# Mutating a minibinder against RuvA

The target is the Holliday junction ATP-dependent DNA helicase RuvA from Oceanospirillales.

Target sequence: MIGHLRGILLEKNPPFMLLDVAGVGYEIEASMNTFYRLPEVGKEVSLYTHMVVREDAQLLYGFADIQEKGLFRELIKTNGVGPKLAITILSGTQGDALFVV

Starting binder sequence: HPISAKERKQYQKRAAEEVDVLRAEVRKEADEYEASGGKMSPEAIRSFKQLLIWSIQFLRKHVEIFSPELREKSRKFEKKLEAMIEKLSQ

Folding the sequences together gives this model.
């Protein structure tokens, strides 16, 4: 389980970034909130990560802080909410309470 | 913190893709509601209303970075979401 990465930001191509960690390039998907907080290309970035492993893919999701990662992990436990929708929901929250009916 | 013109264009494209995700999920739930003849469990209605609220939150948060086309599309979408919430609250 990859839970944290620190490296040099090589590319920003939302929703993906490419992070160079000691010569290994990690493609990481993140919310719009995390993207707003990224430095310019060429600078160092530290991210909390969550890895999803499938037979045909290994997917990394990145978060600027542990609270965002925690919310992501709770959202994907919800029936009908996969990682893609969870990232979209997180993009609509920024320090605001997640409104629950 | 400052967003370049290039980054703004990338974020506009990303925002459009995220709105499409929300529209697709709302459409799926709306189709299920109609297929049930408007007879969904209280839990399913609560879940659907939650999706509608999350969608409105996204639209309102990011409207300032939307392209003019997306901003108009989002206004229409938001009105539909509000109407649906009212209908499900009956």
């Amino acid at each position: 389980m990859i839970g944290h990465l620190r490296g040099i930001l090589l590319e920003k191509n939302p929703p993906f970034m490419l992070l160079d960690v000691a010569g290994v390039g990690y493609e990481i998907e993140a919310s719009m909130n995390t993207f707003y907080r990224l430095p310019e290309v060429g600078k160092e970035v530290s991210l909390y990560t969550h890895m999803v492993v499938r037979e045909d893919a290994q997917l990394l999701y990145g978060f600027a802080d542990i609270q965002e990662k925690g919310l992501f992990r709770e959202l994907i436990k919800t029936n009908g909410v996969g990682p893609k929708l969870a990232i979209t929901i997180l993009s609509g929250t920024q320090g605001d309470a997640l409104f629950v009916v | 913190h400052p967003i370049s013109a290039k980054e703004r264009k990338q974020y506009q494209k990303r925002a459009a893709e995220e709105v499409d995700v929300l529209r697709a999920e709302v459409r799926k739930e709306a189709d299920e509601y109609e297929a049930s003849g408007g007879k969904m469990s209280p839990e399913a209605i609560r879940s659907f209303k939650q999706l509608l609220i999350w969608s409105i939150q996204f639209l309102r948060k990011h409207v300032e970075i939307f392209s003019p086309e997306l901003r108009e599309k989002s206004r229409k979408f938001e009105k539909k979401l509000e109407a649906m919430i009212e209908k499900l609250s009956q």

All structures and outcomes here are computed predictions, untested by experiment.

1. Would R14H, in the binder's first helix, strengthen its predicted grip on the target? Yes, modelled binding improves, and this variant replaces the starting design as the reference, the design on which further mutations are made. Histidine keeps arginine's packing against target P14, P15 and M32 but gives up a hydrogen bond to the backbone of target A30. A compact ring may suit this nonpolar patch better than a long, charged chain.

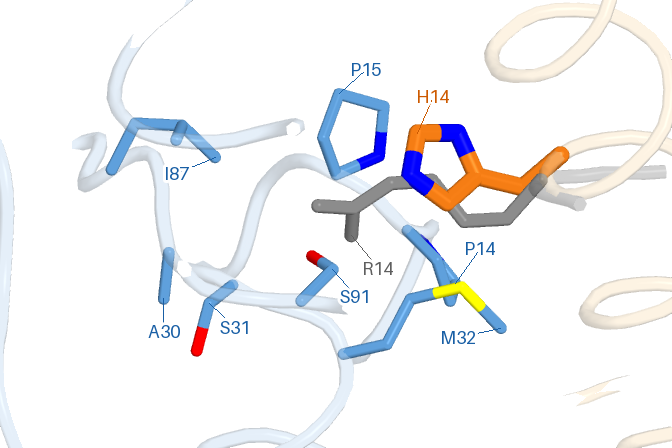
R14H beside target P14, P15, A30 and M32, with the old side chain gray, the new one orange and target residues blue. Throughout, dashed lines are the polar contacts of just the one model drawn; the discussion ignores those that don't recur across predictions.

2. Is A15Y, one position along, deleterious to predicted binding? No, it is advantageous, and it is carried forward. Alanine only grazes target M32, whereas tyrosine rests against it and hydrogen-bonds to target Y36. This added reach seems to outweigh losses elsewhere, including binder Y11's contact with target F35.

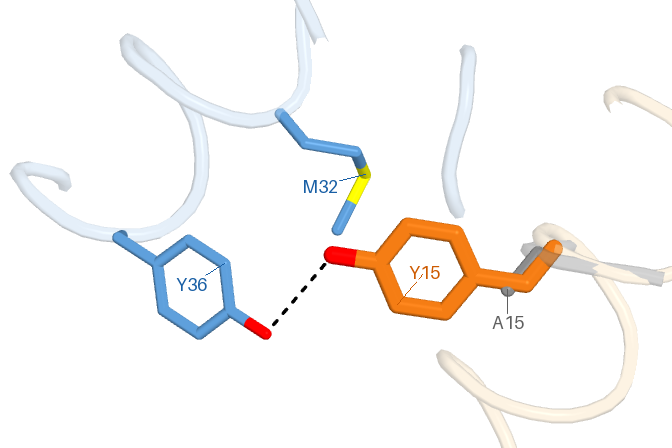
A15Y with target M32 and Y36.

3. Imagine a variant that differs from the reference only by H14V+E25Y+Q50I. How would its predicted affinity compare? It is far lower, and the binder cannot be placed reliably. The mutations replace the ring against target P14, P15 and M32, the glutamate against target L85, and a second-helix glutamine that hydrogen-bonds to the backbone of target F99 and V101. Any of them could be responsible.

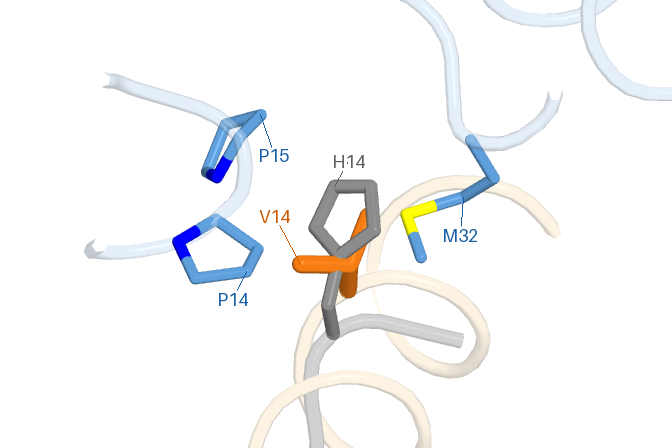
H14V with target P14, P15 and M32.

4. How would modelled binding shift if the second helix took on F58Y? It would hardly move, so the reference keeps F58. Either ring lies against target T88, S91 and G92, and the added hydroxyl brings no evident benefit. Nearby, binder E18 loses its hydrogen bond to target T88.

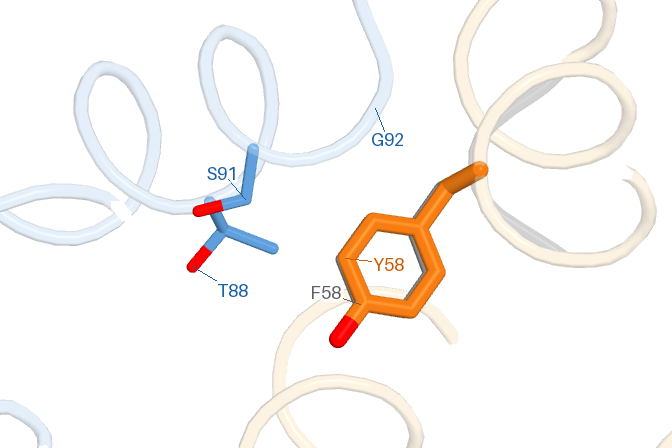
F58Y with target T88, S91 and G92.

5. Would E18R, in the first helix, tighten the predicted grip? No, it is expected to loosen it greatly. Glutamate hydrogen-bonds to target T88 and S91; arginine keeps only the T88 bond and brings a positive charge close to target K84. Repulsion is a plausible cause, and binder Q50 and W54 also lose hydrogen bonds to the target backbone.

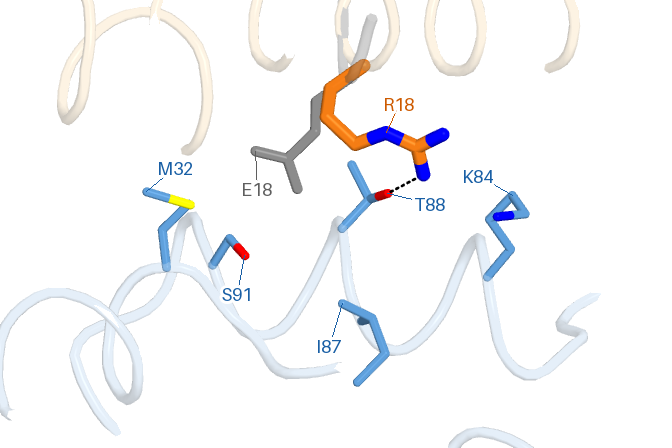
E18R with target K84, T88 and S91.

6. Does E18Q, at the same position, harm computed binding? No, it helps, and it joins the reference. Glutamine still sits against target T88 and hydrogen-bonds to target S91, though the bond to T88 goes. Taken with the arginine result, this suggests that the site prefers a neutral polar group to either charge.

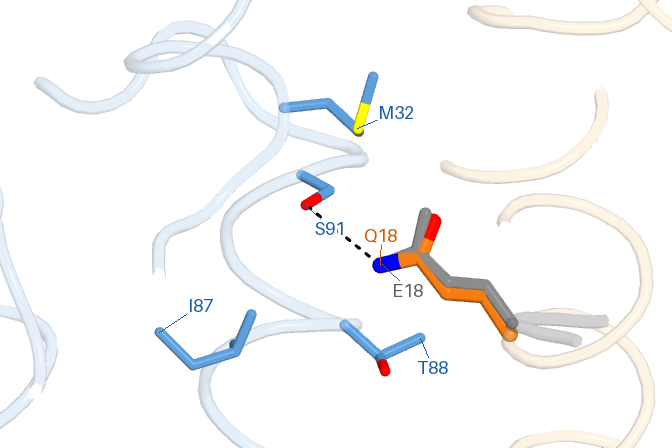
E18Q with target T88 and S91.

7. Suppose the binder's opening loop and first helix carry H1V+I3Q+E7K. How does predicted affinity compare? It is lower than the reference's. Position 1 trades packing on target P39 for a glancing contact with target Y36, position 3 lets go of Y36, and position 7 loses its salt bridge to target K12. Facing that lysine with another is probably unfavorable, but the variant does not isolate this effect.

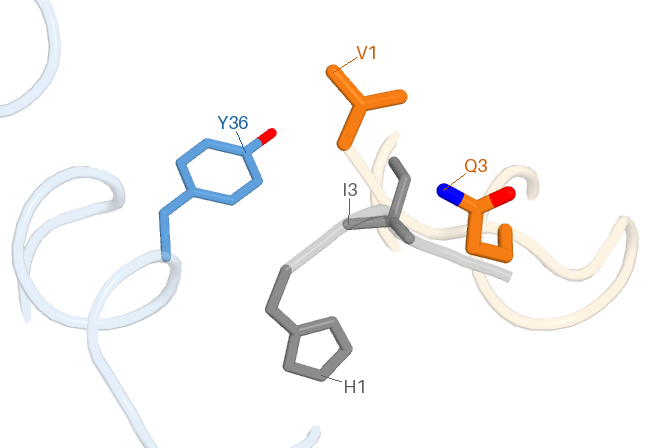
H1V+I3Q near target Y36, with the old binder laid onto the new pose.

8. What would F58H do to modelled binding? It would weaken it. Histidine still meets target T88, S91 and G92, but other contacts fall away, including binder K61's hydrogen bond to the backbone of target S91. A smaller, more polar ring may cover this stretch of target helix less well.

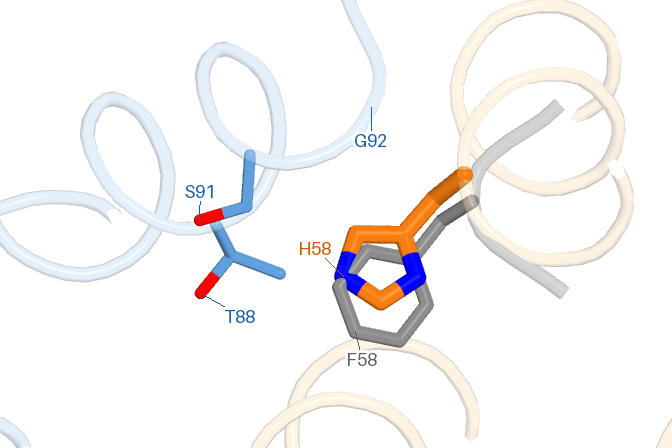
F58H with target T88, S91 and G92.

9. Would F58I give a firmer predicted hold? No, computed binding drops sharply. Isoleucine reaches target T88 and G92 but misses S91, and the first helix's contacts rearrange, with binder Y15 losing its hydrogen bond to target Y36. Hydrophobicity alone seems insufficient here: a branched chain lacks the broad, flat face of a ring.

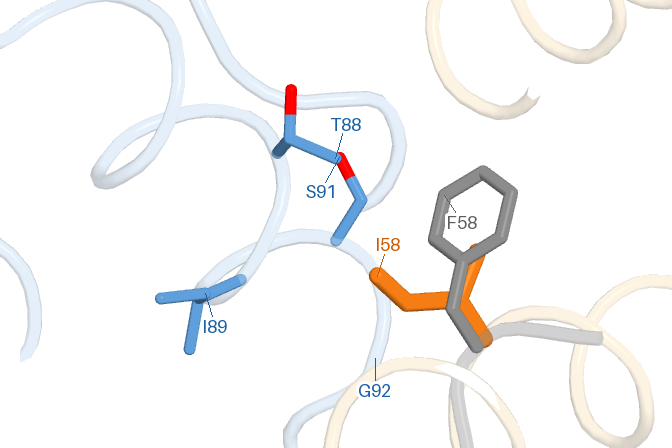
F58I with target T88, I89, S91 and G92.

10. Is L51V, in the second helix, deleterious to predicted binding? Yes, it is. Leucine only brushes target L85, yet the shorter valine holds no lasting target contact, and binder I53 comes away from target F99. Leucine may help seat the helix, a shape that valine also favors less.

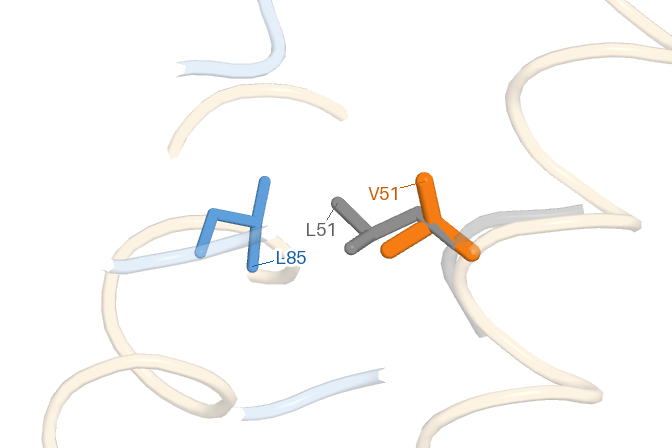
L51V with target L85.

11. Picture the reference with Y11F+E25D+F58S. Where would its computed affinity stand? Far lower, with no dependable bound arrangement. Position 11 loses its hydroxyl beside target P14, M32 and Y36, position 25 shortens beside target L85, and position 58 loses its ring. The earlier results at 58 make serine a suspect, though the other mutations may contribute.

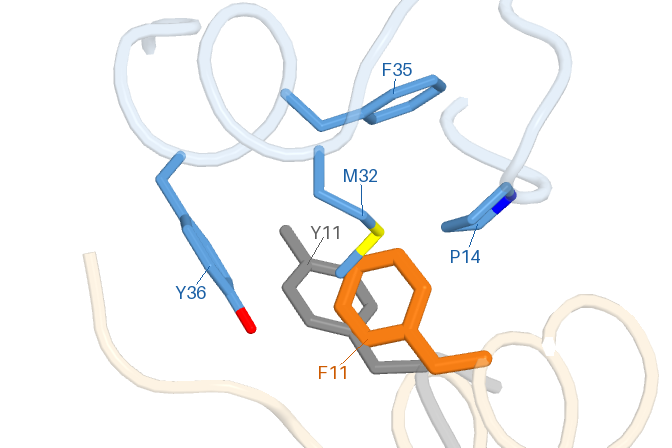
Y11F with target P14, M32, F35 and Y36.

12. How would predicted binding respond to Q50F? It would weaken severely, leaving the binder's placement uncertain. Glutamine lies against target V100 and V101 and hydrogen-bonds to the backbone of target F99 and V101. Phenylalanine's side chain is bulkier and cannot make those bonds, which probably explains the loss.

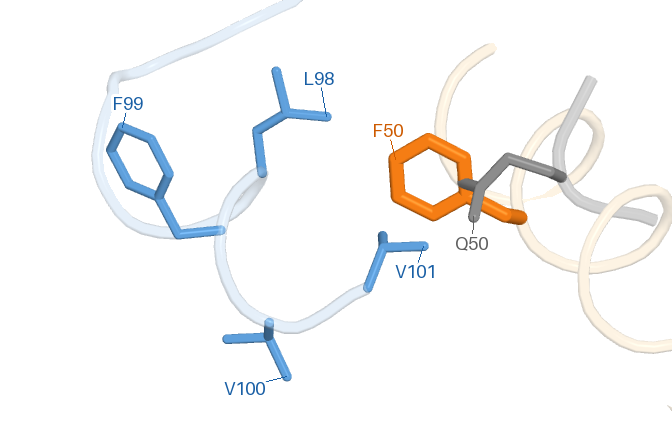
Q50F with target F99, V100 and V101.

13. Would H1Q+V21L+E32A strengthen the modelled grip? Yes, it is predicted to, and all three mutations enter the reference. Binder position 1 moves from target P39 to Y36. In the first helix, L21 keeps valine's contact with target K84 but not L85, while position 32 has no regular target partner before or after. Binder Q18 also loses its hydrogen bond to target S91. These contacts do not explain the gain, and no single mutation can be credited.

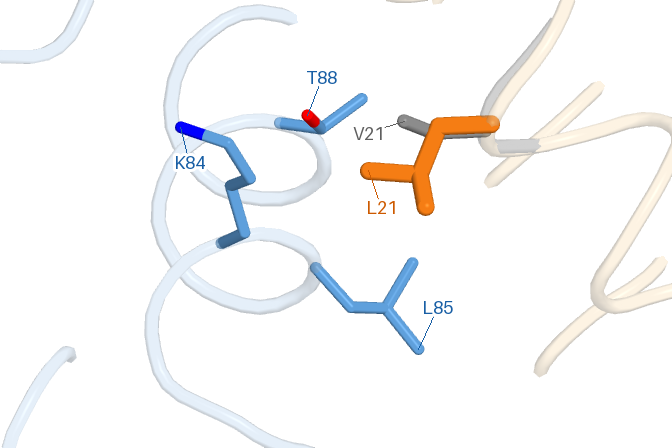
V21L with target K84, L85 and T88.

14. Is E7D+Q50Y+Q57Y harmful to computed binding? Yes, very. Aspartate preserves the salt bridge to target K12, and position 57 still only skims the target. Y50 touches target V101 but lacks glutamine's backbone hydrogen bonds, while binder I53 and W54 lose their respective packing and hydrogen bond with target F99. A looser hold on this end of the target is a likely cause.

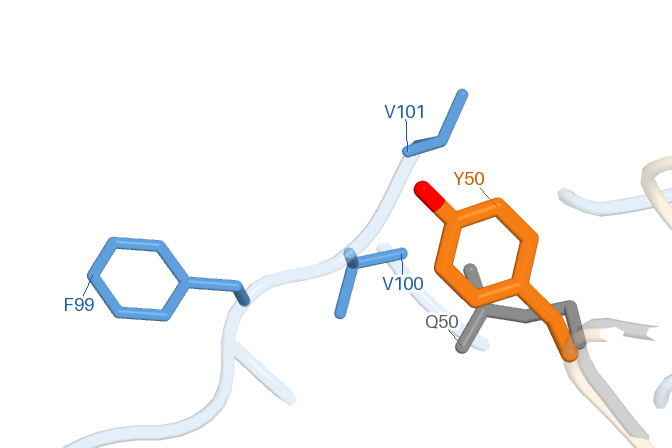
Q50Y with target F99, V100 and V101.

15. Consider a variant with Q10T+Q50V+I53L. How would its expected affinity compare? It falls below the reference's. Binder T10 settles against target N13 and binder Q57 gains a hydrogen bond to the backbone of target G92, but V50 disengages and L53 scarcely reaches target F99. The new contacts apparently fail to repay the losses along the target's terminal loop.

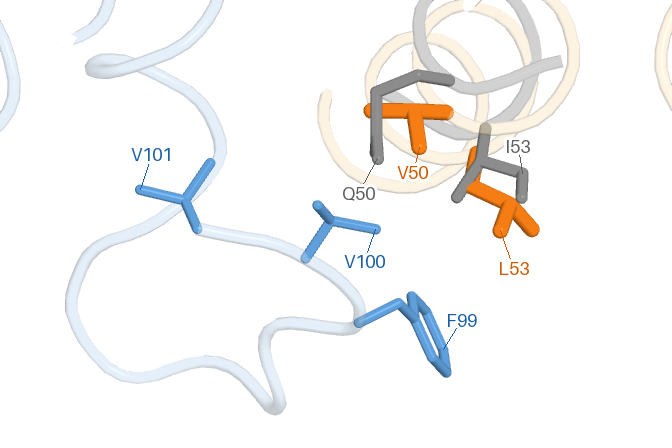
Q50V+I53L with target F99, V100 and V101.

16. How would modelled binding change with F58Q? It would fall steeply, and no trustworthy complex emerges. A flexible, polar amide presumably cannot replace the ring's broad contact with target T88, S91 and G92.

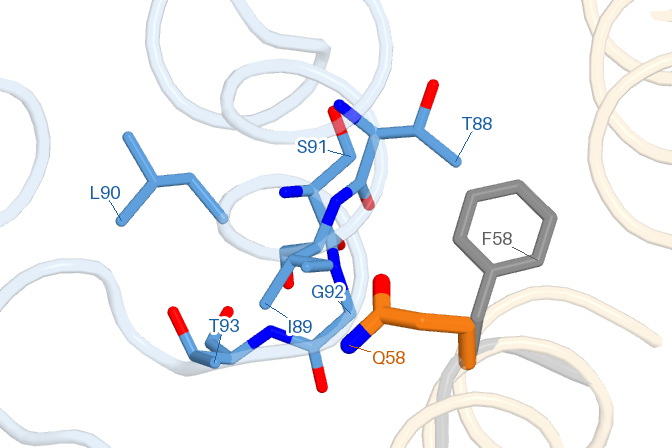
F58Q near target T88, S91 and G92, with the variant laid onto the earlier design's pose.

17. Would L51Y improve the predicted grip? No, modelled binding weakens. Tyrosine rests on target L85, as leucine does in the current reference, and binder L21 and W54 gain some packing. However, binder Q50 loses its hydrogen bonds to the backbone of target F99 and V101, suggesting that the larger ring nudges the interface out of alignment.

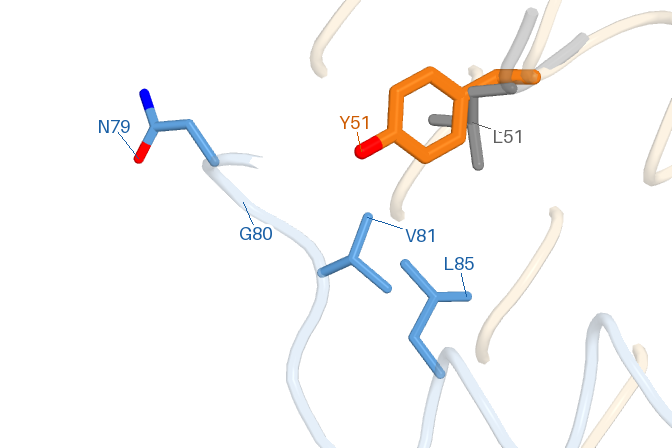
L51Y with target N79, G80, V81 and L85.

The best design overall carries H1Q+R14H+A15Y+E18Q+V21L+E32A. It is predicted to bind far better than the starting design, and its interface is modelled with confidence.

Final binder sequence: QPISAKERKQYQKHYAEQVDLLRAEVRKEADAYEASGGKMSPEAIRSFKQLLIWSIQFLRKHVEIFSPELREKSRKFEKKLEAMIEKLSQ

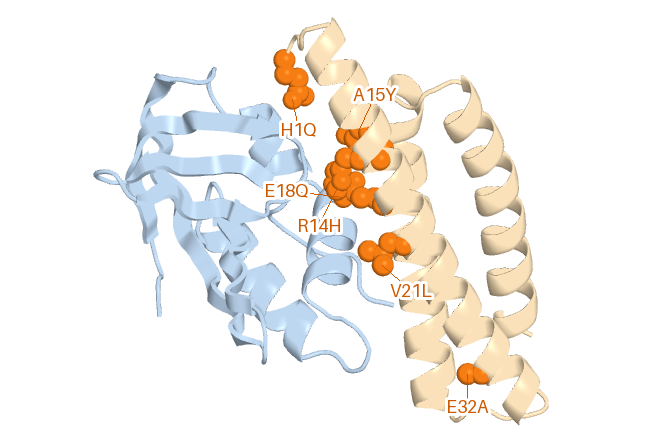
The final complex, with the target pale blue, the binder pale orange and side chains that differ from the start as orange spheres.

On the binder's first helix, the predictions favor rings over target P14, P15, M32 and Y36: histidine at 14 and tyrosine at 15, alongside the original Y11. Position 18 does best with neutral glutamine against target T88. An acid at 7 facing target K12 and a nonpolar residue at 3 against target Y36 look useful, though both are tested only alongside other mutations.

On the second helix, the predictions favor phenylalanine or tyrosine at 58 over target T88, S91 and G92, glutamine at 50 to hydrogen-bond with the target's terminal backbone, and medium-sized leucine at 51. Binder W54, K61 and H62 add packing and hydrogen bonds but are never varied. The predictions argue against arginine at 18 near target K84, smaller or nonaromatic side chains at 58, valine or tyrosine at 51, and trading Q50's hydrogen bonds for hydrophobic bulk.